# Nanobody substitutions against ADP-ribose pyrophosphatase

The target is ADP-ribose pyrophosphatase: MGRRCRMGEFPRPALTADAALVRHGDTGWEILLVKRGRPPFAGRWALPGGFVDEYEPPEDAARRELEEETGIRFDGPLALVGVYGGPGRDPRGWTVSVVFAGIADADDLGAATAGDDADDAAWHPLESVPDLAFDHADIVSDVRRWLGREQRV

The starting nanobody, numbered sequentially along its chain: EVQLVESGGGLVQPGGSLRLSCAASGFIDRIVAVGWFRQAPGQEREFVALITIYGGITDYEDSAKGRFTISRDNAKNTVYLQMNSLKPEDTGVYFCAAKEYKEVPTEEYDYWGQGTQVTVSS

Co-folded model of the target and the binder:
Amino acid sequence: MGRRCRMGEFPRPALTADAALVRHGDTGWEILLVKRGRPPFAGRWALPGGFVDEYEPPEDAARRELEEETGIRFDGPLALVGVYGGPGRDPRGWTVSVVFAGIADADDLGAATAGDDADDAAWHPLESVPDLAFDHADIVSDVRRWLGREQRV
Amino acid sequence: EVQLVESGGGLVQPGGSLRLSCAASGFIDRIVAVGWFRQAPGQEREFVALITIYGGITDYEDSAKGRFTISRDNAKNTVYLQMNSLKPEDTGVYFCAAKEYKEVPTEEYDYWGQGTQVTVSS
Repeated sequence: MGRRCRMGEFPRPALTADAALVRHGDTGWEILLVKRGRPPFAGRWALPGGFVDEYEPPEDAARRELEEETGIRFDGPLALVGVYGGPGRDPRGWTVSVVFAGIADADDLGAATAGDDADDAAWHPLESVPDLAFDHADIVSDVRRWLGREQRV
Repeated sequence: EVQLVESGGGLVQPGGSLRLSCAASGFIDRIVAVGWFRQAPGQEREFVALITIYGGITDYEDSAKGRFTISRDNAKNTVYLQMNSLKPEDTGVYFCAAKEYKEVPTEEYDYWGQGTQVTVSS
């Protein structure tokens, strides 16, 4: 018997939802990132996102966290990129993230503005992202693959 | 029930190197992350580096990145902090800390070692 579930309990990870919002800028595709203000990974960039609230659908959490952390209200379609639950991906504890992606129209978006929990919010070239928190480098690789599929007829 | 013992501290000149060790014993099965912290006199304890036990994900405070490397040896239940290009600002007591699995994620560490002194001076 390895790790054990106590009688009468169901193991439960914490659930987060992240939003990978991309746009086609003047010099290529860009992705919206936030700079973390607190450990773990203080000073590193991450996808906008956070813990899903009680009884909140994950897609709604992704939109909510996106707006809270960047000031950008995105009402367009979100697609599921994947579910990321590798043990140890979050040093705060056992965490699973559901990641959504969407394509924004650059003309319809205002400037990104960092929220209370982030030092900065900005669009970055998708091909050359800065240092990322958690396992978000792997996630952005998957976002690039997702975007490649969306661009084919 | 988890004990952490740091070693490898000492006096070194600027530009020098040290390797700190954090040996863990006791009921370590539920440990999910190990971190290094440092404390200069009169200062708050500061985050230096962490490594997750599963997956090996690492994080470093900005001044340590590129100079320090955290690693682990599973067979010895030991986490290392290789510190290169040491600066006087790195002087302090270095603590190893371990985080136990909890259902509600937290930023707190549950077990702490007693610390090892690192002094960087000419």

Every structure and binding outcome here is computed rather than measured.

## p.Leu50Gly

Problem: Binder Leu50, in CDR2, rests against target Pro91. Does glycine here make the binder stick better?

Solution: No, predicted binding is worse, and no reliable pose emerges. Removing the side chain probably takes away nonpolar cover for the proline ring.

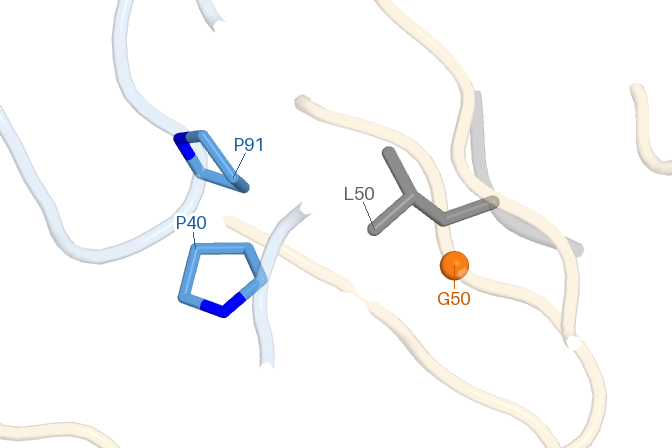
The p.Leu50Gly site, with the old side chain gray, the new residue orange, and target Pro40 and Pro91 blue. Throughout, dashed lines are the polar contacts of just the one model drawn; only those that persist from model to model count as bonds in the text.

## p.Pro105Asn

Problem: Binder Pro105, in CDR3, nestles among target Ala14, Phe51, Arg92 and Gly93. Is asparagine a gain or a loss?

Solution: A predicted loss, with no dependable placement of the binder. A flexible, polar residue may be a poor replacement for a rigid ring on this partly nonpolar patch.

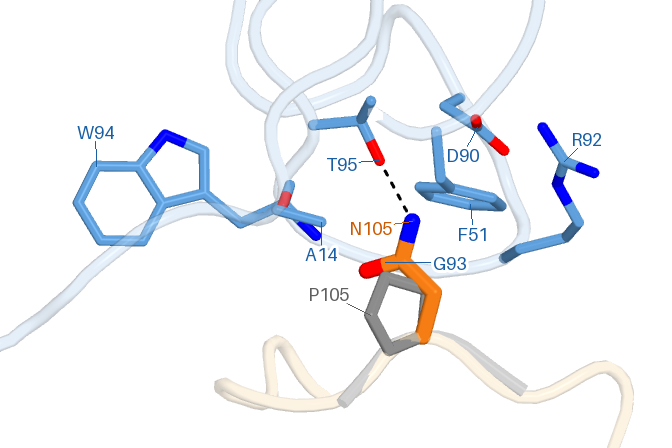
The p.Pro105Asn site with target Ala14, Phe51, Arg92 and Gly93.

## p.Ala33Ser

Problem: Binder Ala33, in CDR1, only grazes target Pro91. Does the serine mutant hold on more tightly?

Solution: Yes, its modelled grip is far tighter, and it becomes the running best. Ser33 presses against target Pro91 and hydrogen-bonds to its backbone, which likely explains the gain: a hydroxyl adds a polar anchor with little bulk. Binder Leu50 also gains contact with target Pro40, while binder Glu103 loses its salt bridge to target Arg12 and binder Thr106 its backbone hydrogen bond to target Arg92.

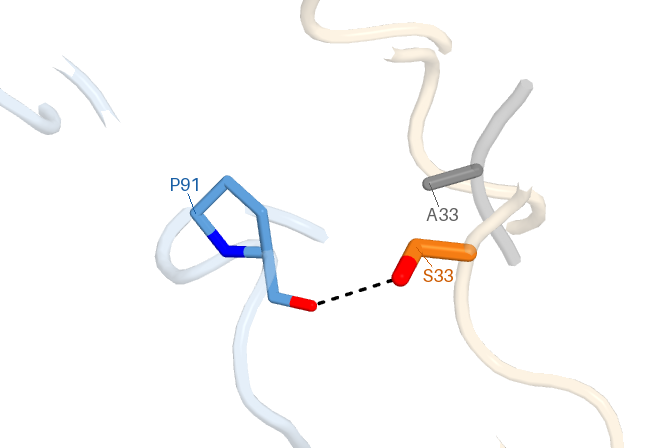
The p.Ala33Ser site with target Pro91.

## p.Pro105Leu

Problem: Binder Pro105 still meets target Ala14, Phe51, Arg92 and Gly93. What happens to binding with leucine here?

Solution: Binding is predicted to deteriorate. Leucine keeps those partners except Gly93, and binder Glu103 regains its salt bridge to target Arg12. Since polar and nonpolar replacements both fall short, proline's shape or its restraint of the loop probably matters.

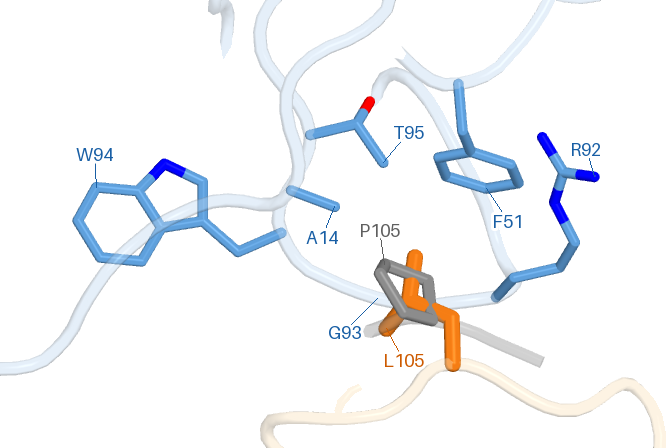
The p.Pro105Leu site with target Ala14, Phe51, Arg92 and Gly93.

## p.Phe27Glu

Problem: Binder Phe27, in CDR1, has no lasting contact with the target. Does glutamate enhance affinity over the running best?

Solution: No, computed affinity is comparable, so phenylalanine stays. Glutamate finds no steady partner either, which may explain the indifference. Elsewhere, binder Glu103 pairs with target Arg12, and binder Leu50 leaves target Pro40.

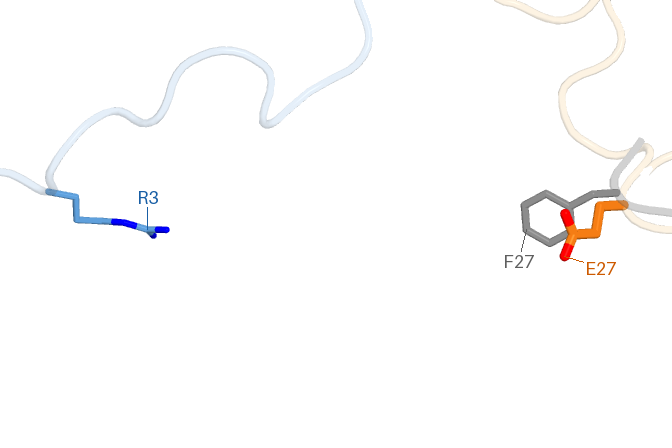
The p.Phe27Glu site with target Arg3.

## p.Thr106Ser

Problem: Binder Thr106, in CDR3, brushes target Arg92. How would you describe the impact of serine?

Solution: Negligible, by prediction, and threonine stays. Serine makes the same glancing contact, suggesting that threonine's methyl group contributes little.

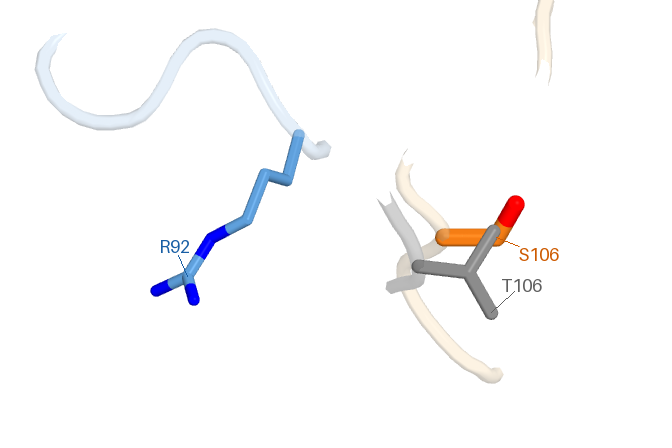
The p.Thr106Ser site with target Arg92.

## p.Asp59Trp

Problem: Binder Asp59, in CDR2, lies against target Phe41 and hydrogen-bonds to its backbone. In your view, does tryptophan make the binder stick better?

Solution: No, predicted binding is far worse. Tryptophan still touches Phe41 but loses the hydrogen bond, although binder Glu103 bridges to target Arg12. Aromatic bulk apparently cannot replace the short polar anchor.

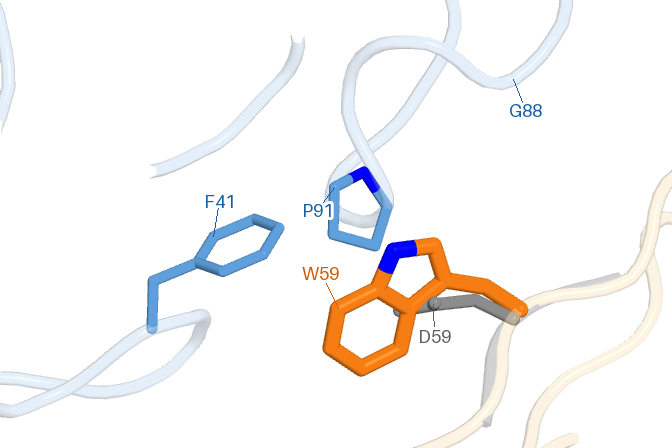
The p.Asp59Trp site with target Phe41, Gly88 and Pro91, the old binder laid onto the new pose.

## p.Asp59Glu

Problem: Binder Asp59 bonds to the backbone of target Phe41. Is glutamate, with the same charge and one more methylene, a gain or a loss?

Solution: A large predicted loss, with no trustworthy pose. Charge alone seems insufficient, as the carboxylate probably has to sit at aspartate's reach.

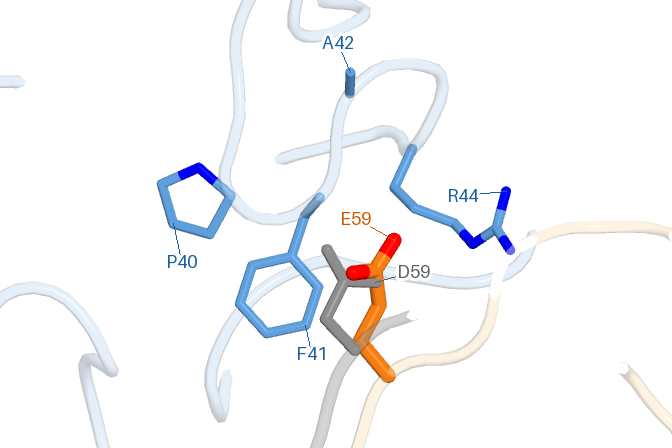
The p.Asp59Glu site with target Pro40, Phe41, Ala42 and Arg44.

## p.Ile57Ala

Problem: Binder Ile57, in CDR2, leans on target Gly88. Does the alanine mutant hold on more tightly?

Solution: No, its modelled grip loosens greatly. Alanine scarcely reaches Gly88, and binder Tyr54 loses contact with target Pro87, though binder Glu103 pairs with target Arg12. Glycine offers only backbone to lean on, and covering it probably takes a sizeable side chain.

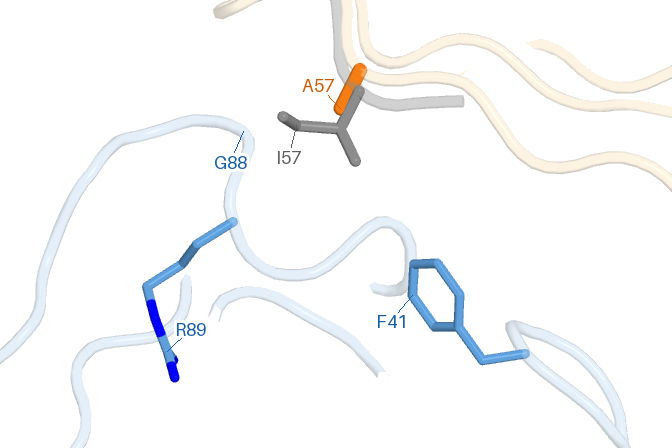
The p.Ile57Ala site with target Phe41, Gly88 and Arg89.

## p.Asp59Ile

Problem: Binder Asp59 engages target Phe41 through packing and a hydrogen bond. What happens to binding with isoleucine here?

Solution: Binding is expected to deteriorate sharply, and the pose is uncertain. A branched hydrocarbon side chain cannot form that hydrogen bond, a likely cause.

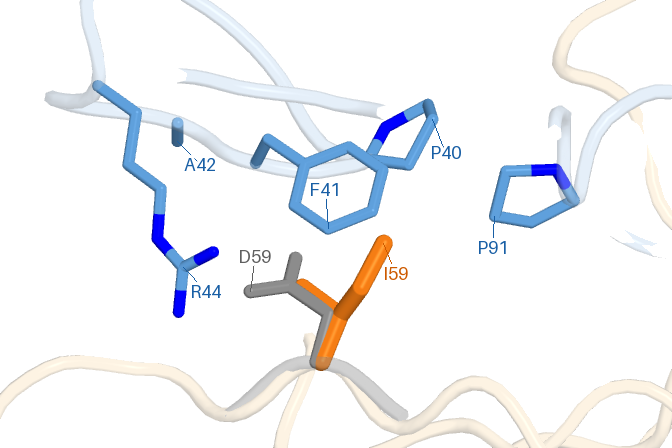
The p.Asp59Ile mutant laid onto the earlier pose, with target Pro40, Phe41 and Arg44.

## p.Thr52Asn

Problem: Binder Thr52, in CDR2, sits against target Gly88 and Pro91. Does asparagine enhance affinity over the running best?

Solution: No, computed affinity is greatly diminished, and no convincing complex emerges. The longer, planar amide may fit poorly where compact threonine meets this target loop.

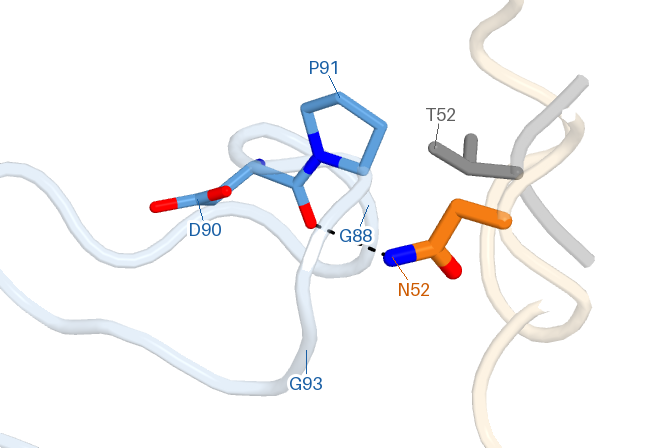
The p.Thr52Asn site with target Gly88, Asp90, Pro91 and Gly93.

## p.Gly55Phe

Problem: Binder Gly55, in CDR2, makes faint contact with target Pro87. How would you describe the impact of phenylalanine?

Solution: Strongly negative, by prediction. With no reliable pose, contacts cannot explain it. The ring may crowd the target, or CDR2 may need a backbone bend that favors glycine.

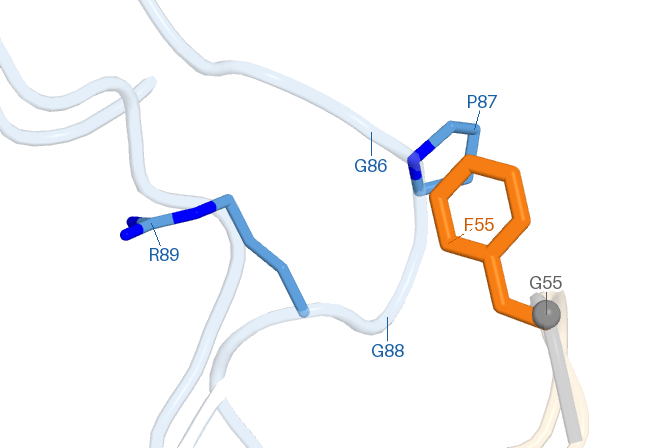
The p.Gly55Phe mutant laid onto the earlier pose, with target Gly86, Pro87, Gly88 and Arg89.

## p.Thr52Gln

Problem: Binder Thr52 touches target Gly88 and Pro91. Does glutamine, with its longer reach, make the binder stick better?

Solution: No, predicted binding is far worse, and the binder cannot be placed with confidence. Both amides fare badly, suggesting that this spot suits a short, branched side chain.

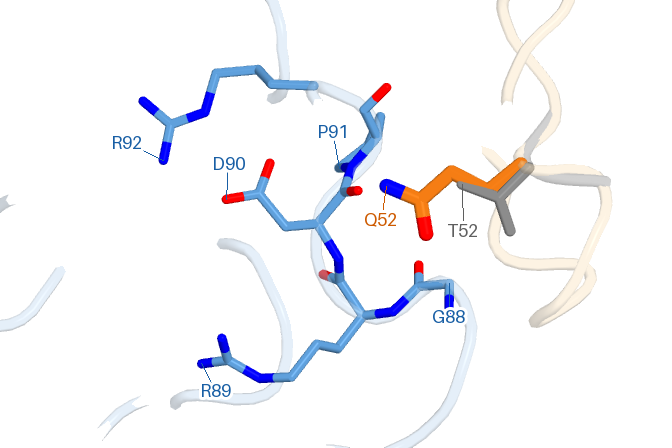
The p.Thr52Gln mutant laid onto the earlier pose, with target Gly88, Asp90 and Pro91.

## p.Ser33Phe

Problem: Binder Ser33 contacts target Pro91 and hydrogen-bonds to its backbone. Would you call phenylalanine a gain or a loss?

Solution: A large predicted loss, with no settled pose. Phenylalanine lacks the hydroxyl and is probably too big for a space that accommodates alanine or serine.

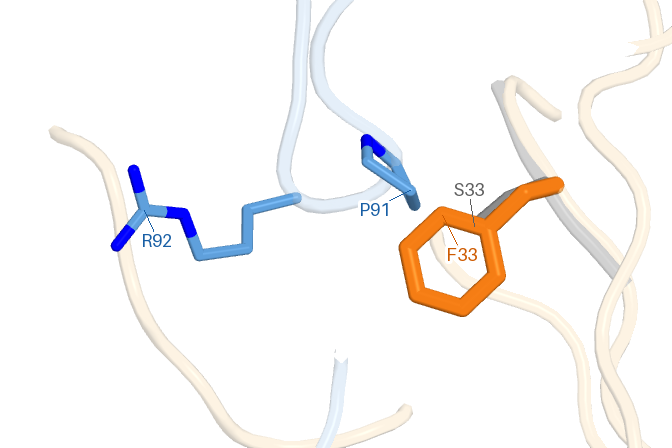
The p.Ser33Phe mutant laid onto the earlier pose, with target Pro91 and Arg92.

## p.Leu50Val

Problem: In the running best, binder Leu50 spans target Pro40 and Pro91. Does the valine mutant hold on more tightly?

Solution: Yes, its modelled grip tightens, making p.Ala33Ser + p.Leu50Val the running best. Valine keeps only the Pro91 contact. Binder Arg30 gains a salt bridge to target Glu9, while binder Glu107 loses one to target Arg38. These exchanges do not clearly explain the gain. Valine may fit more comfortably than leucine while retaining the nonpolar surface that glycine lacks.

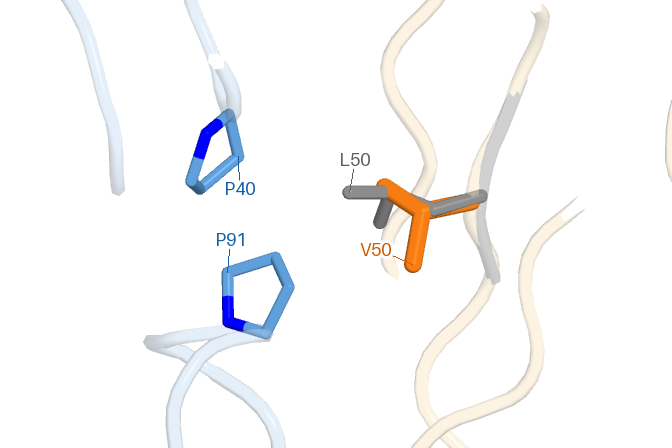
The p.Leu50Val site with target Pro40 and Pro91.

## p.Lys99Ile

Problem: Binder Lys99, in CDR3, lies against target Arg92. What happens to binding with isoleucine here?

Solution: Binding is predicted to improve, and the substitution joins the running best. Isoleucine keeps the Arg92 contact, probably benefiting from the removal of a positive charge beside arginine. Binder Val32 now meets target Gly93, and binder Asp59 and Glu107 form salt bridges with target Arg44 and Arg38, respectively. Binder Arg30 lets go of target Glu9.

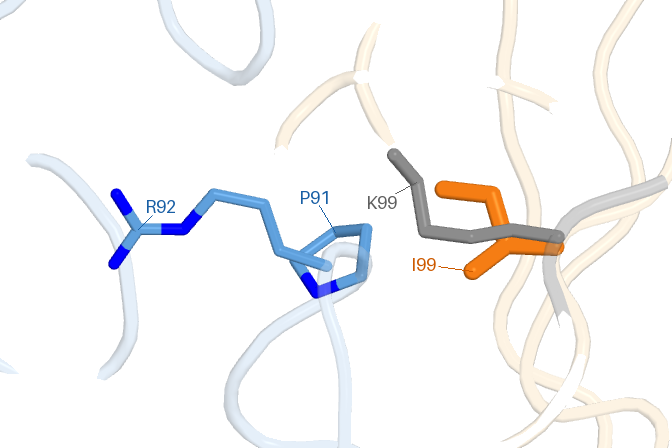
The p.Lys99Ile site with target Pro91 and Arg92.

## p.Asp59Tyr

Problem: Binder Asp59 now pairs with target Arg44, besides touching target Phe41 and bonding to its backbone. Does tyrosine enhance affinity over the running best?

Solution: No, computed affinity is diminished. Tyrosine contacts target Phe41 and Pro91 and hydrogen-bonds to the backbone of target Gly88 and Arg89, but aspartate's polar links are gone. Binder Ser33 also loses its packing against target Pro91, binder Thr52 its hydrogen bond to target Gly88, and binder Glu107 its salt bridge to target Arg36. The ring seems to win its contacts at its neighbors' expense.

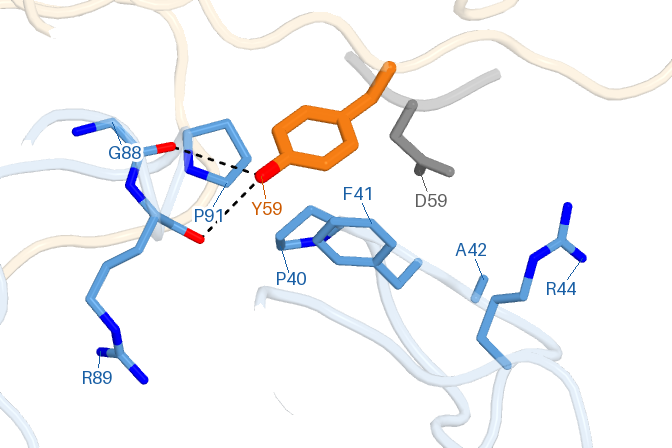
The p.Asp59Tyr site with target Phe41, Arg44, Gly88, Arg89 and Pro91.

## p.Phe27Tyr

Problem: In the running best, binder Phe27 rests on target Arg4. How would you describe the impact of tyrosine?

Solution: Negligible, by prediction, so phenylalanine stays. Tyrosine holds no steady target contact, and binder Asp59 loses its salt bridge to target Arg44. Neither lost interaction appears decisive.

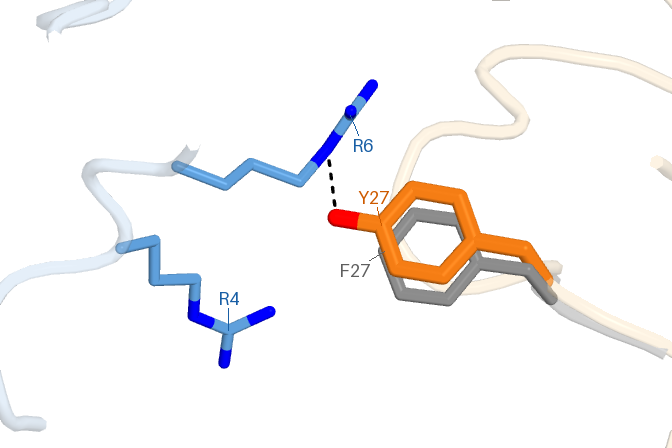
The p.Phe27Tyr site with target Arg4 and Arg6.

## What this target wants from a binder

The overall best is p.Ala33Ser + p.Leu50Val + p.Lys99Ile, which has a confidently modelled interface and is predicted to bind far better than the start.

Its sequence: EVQLVESGGGLVQPGGSLRLSCAASGFIDRIVSVGWFRQAPGQEREFVAVITIYGGITDYEDSAKGRFTISRDNAKNTVYLQMNSLKPEDTGVYFCAAIEYKEVPTEEYDYWGQGTQVTVSS

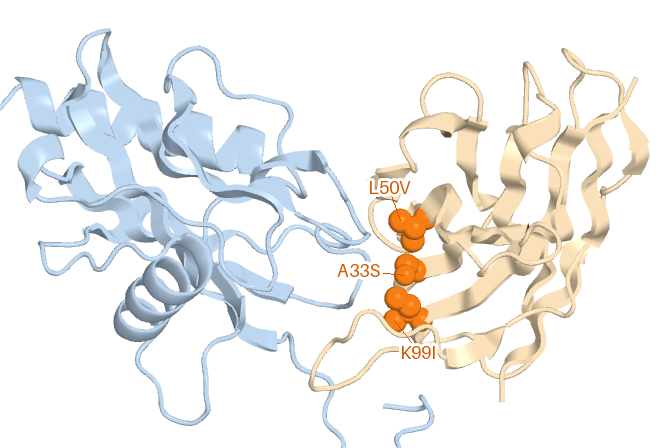
The whole final complex, with the target pale blue, the binder pale orange, and side chains that differ from the start as orange spheres.

The predictions favor a close fit around the target loop from Pro87 to Gly93. On the binder, that means a small hydrogen-bond donor at 33, a compact nonpolar side chain at 50 and threonine at 52, all meeting target Pro91. Binder Ile57 supplies the bulk to cover target Gly88, and uncharged isoleucine at binder position 99 suits target Arg92 better than lysine does.

They also favor binder Pro105 against target Ala14 and Phe51, glycine at binder position 55, and binder Asp59, whose hydrogen bond to the backbone of target Phe41 seems more important than its salt bridge. Binder Asp62 and Glu107 add pairings with target arginines, though no mutant tests them directly. Binder positions 27 and 106 tolerate the substitutions tried without benefit.

The predictions disfavor aromatic bulk at binder positions 33 and 55, amides at 52, trimming 50 to glycine or 57 to alanine, and every tested replacement of binder Asp59 or Pro105. Above all, they favor side chains sized to the target's loops, with short polar groups placed where its backbone offers a hydrogen bond.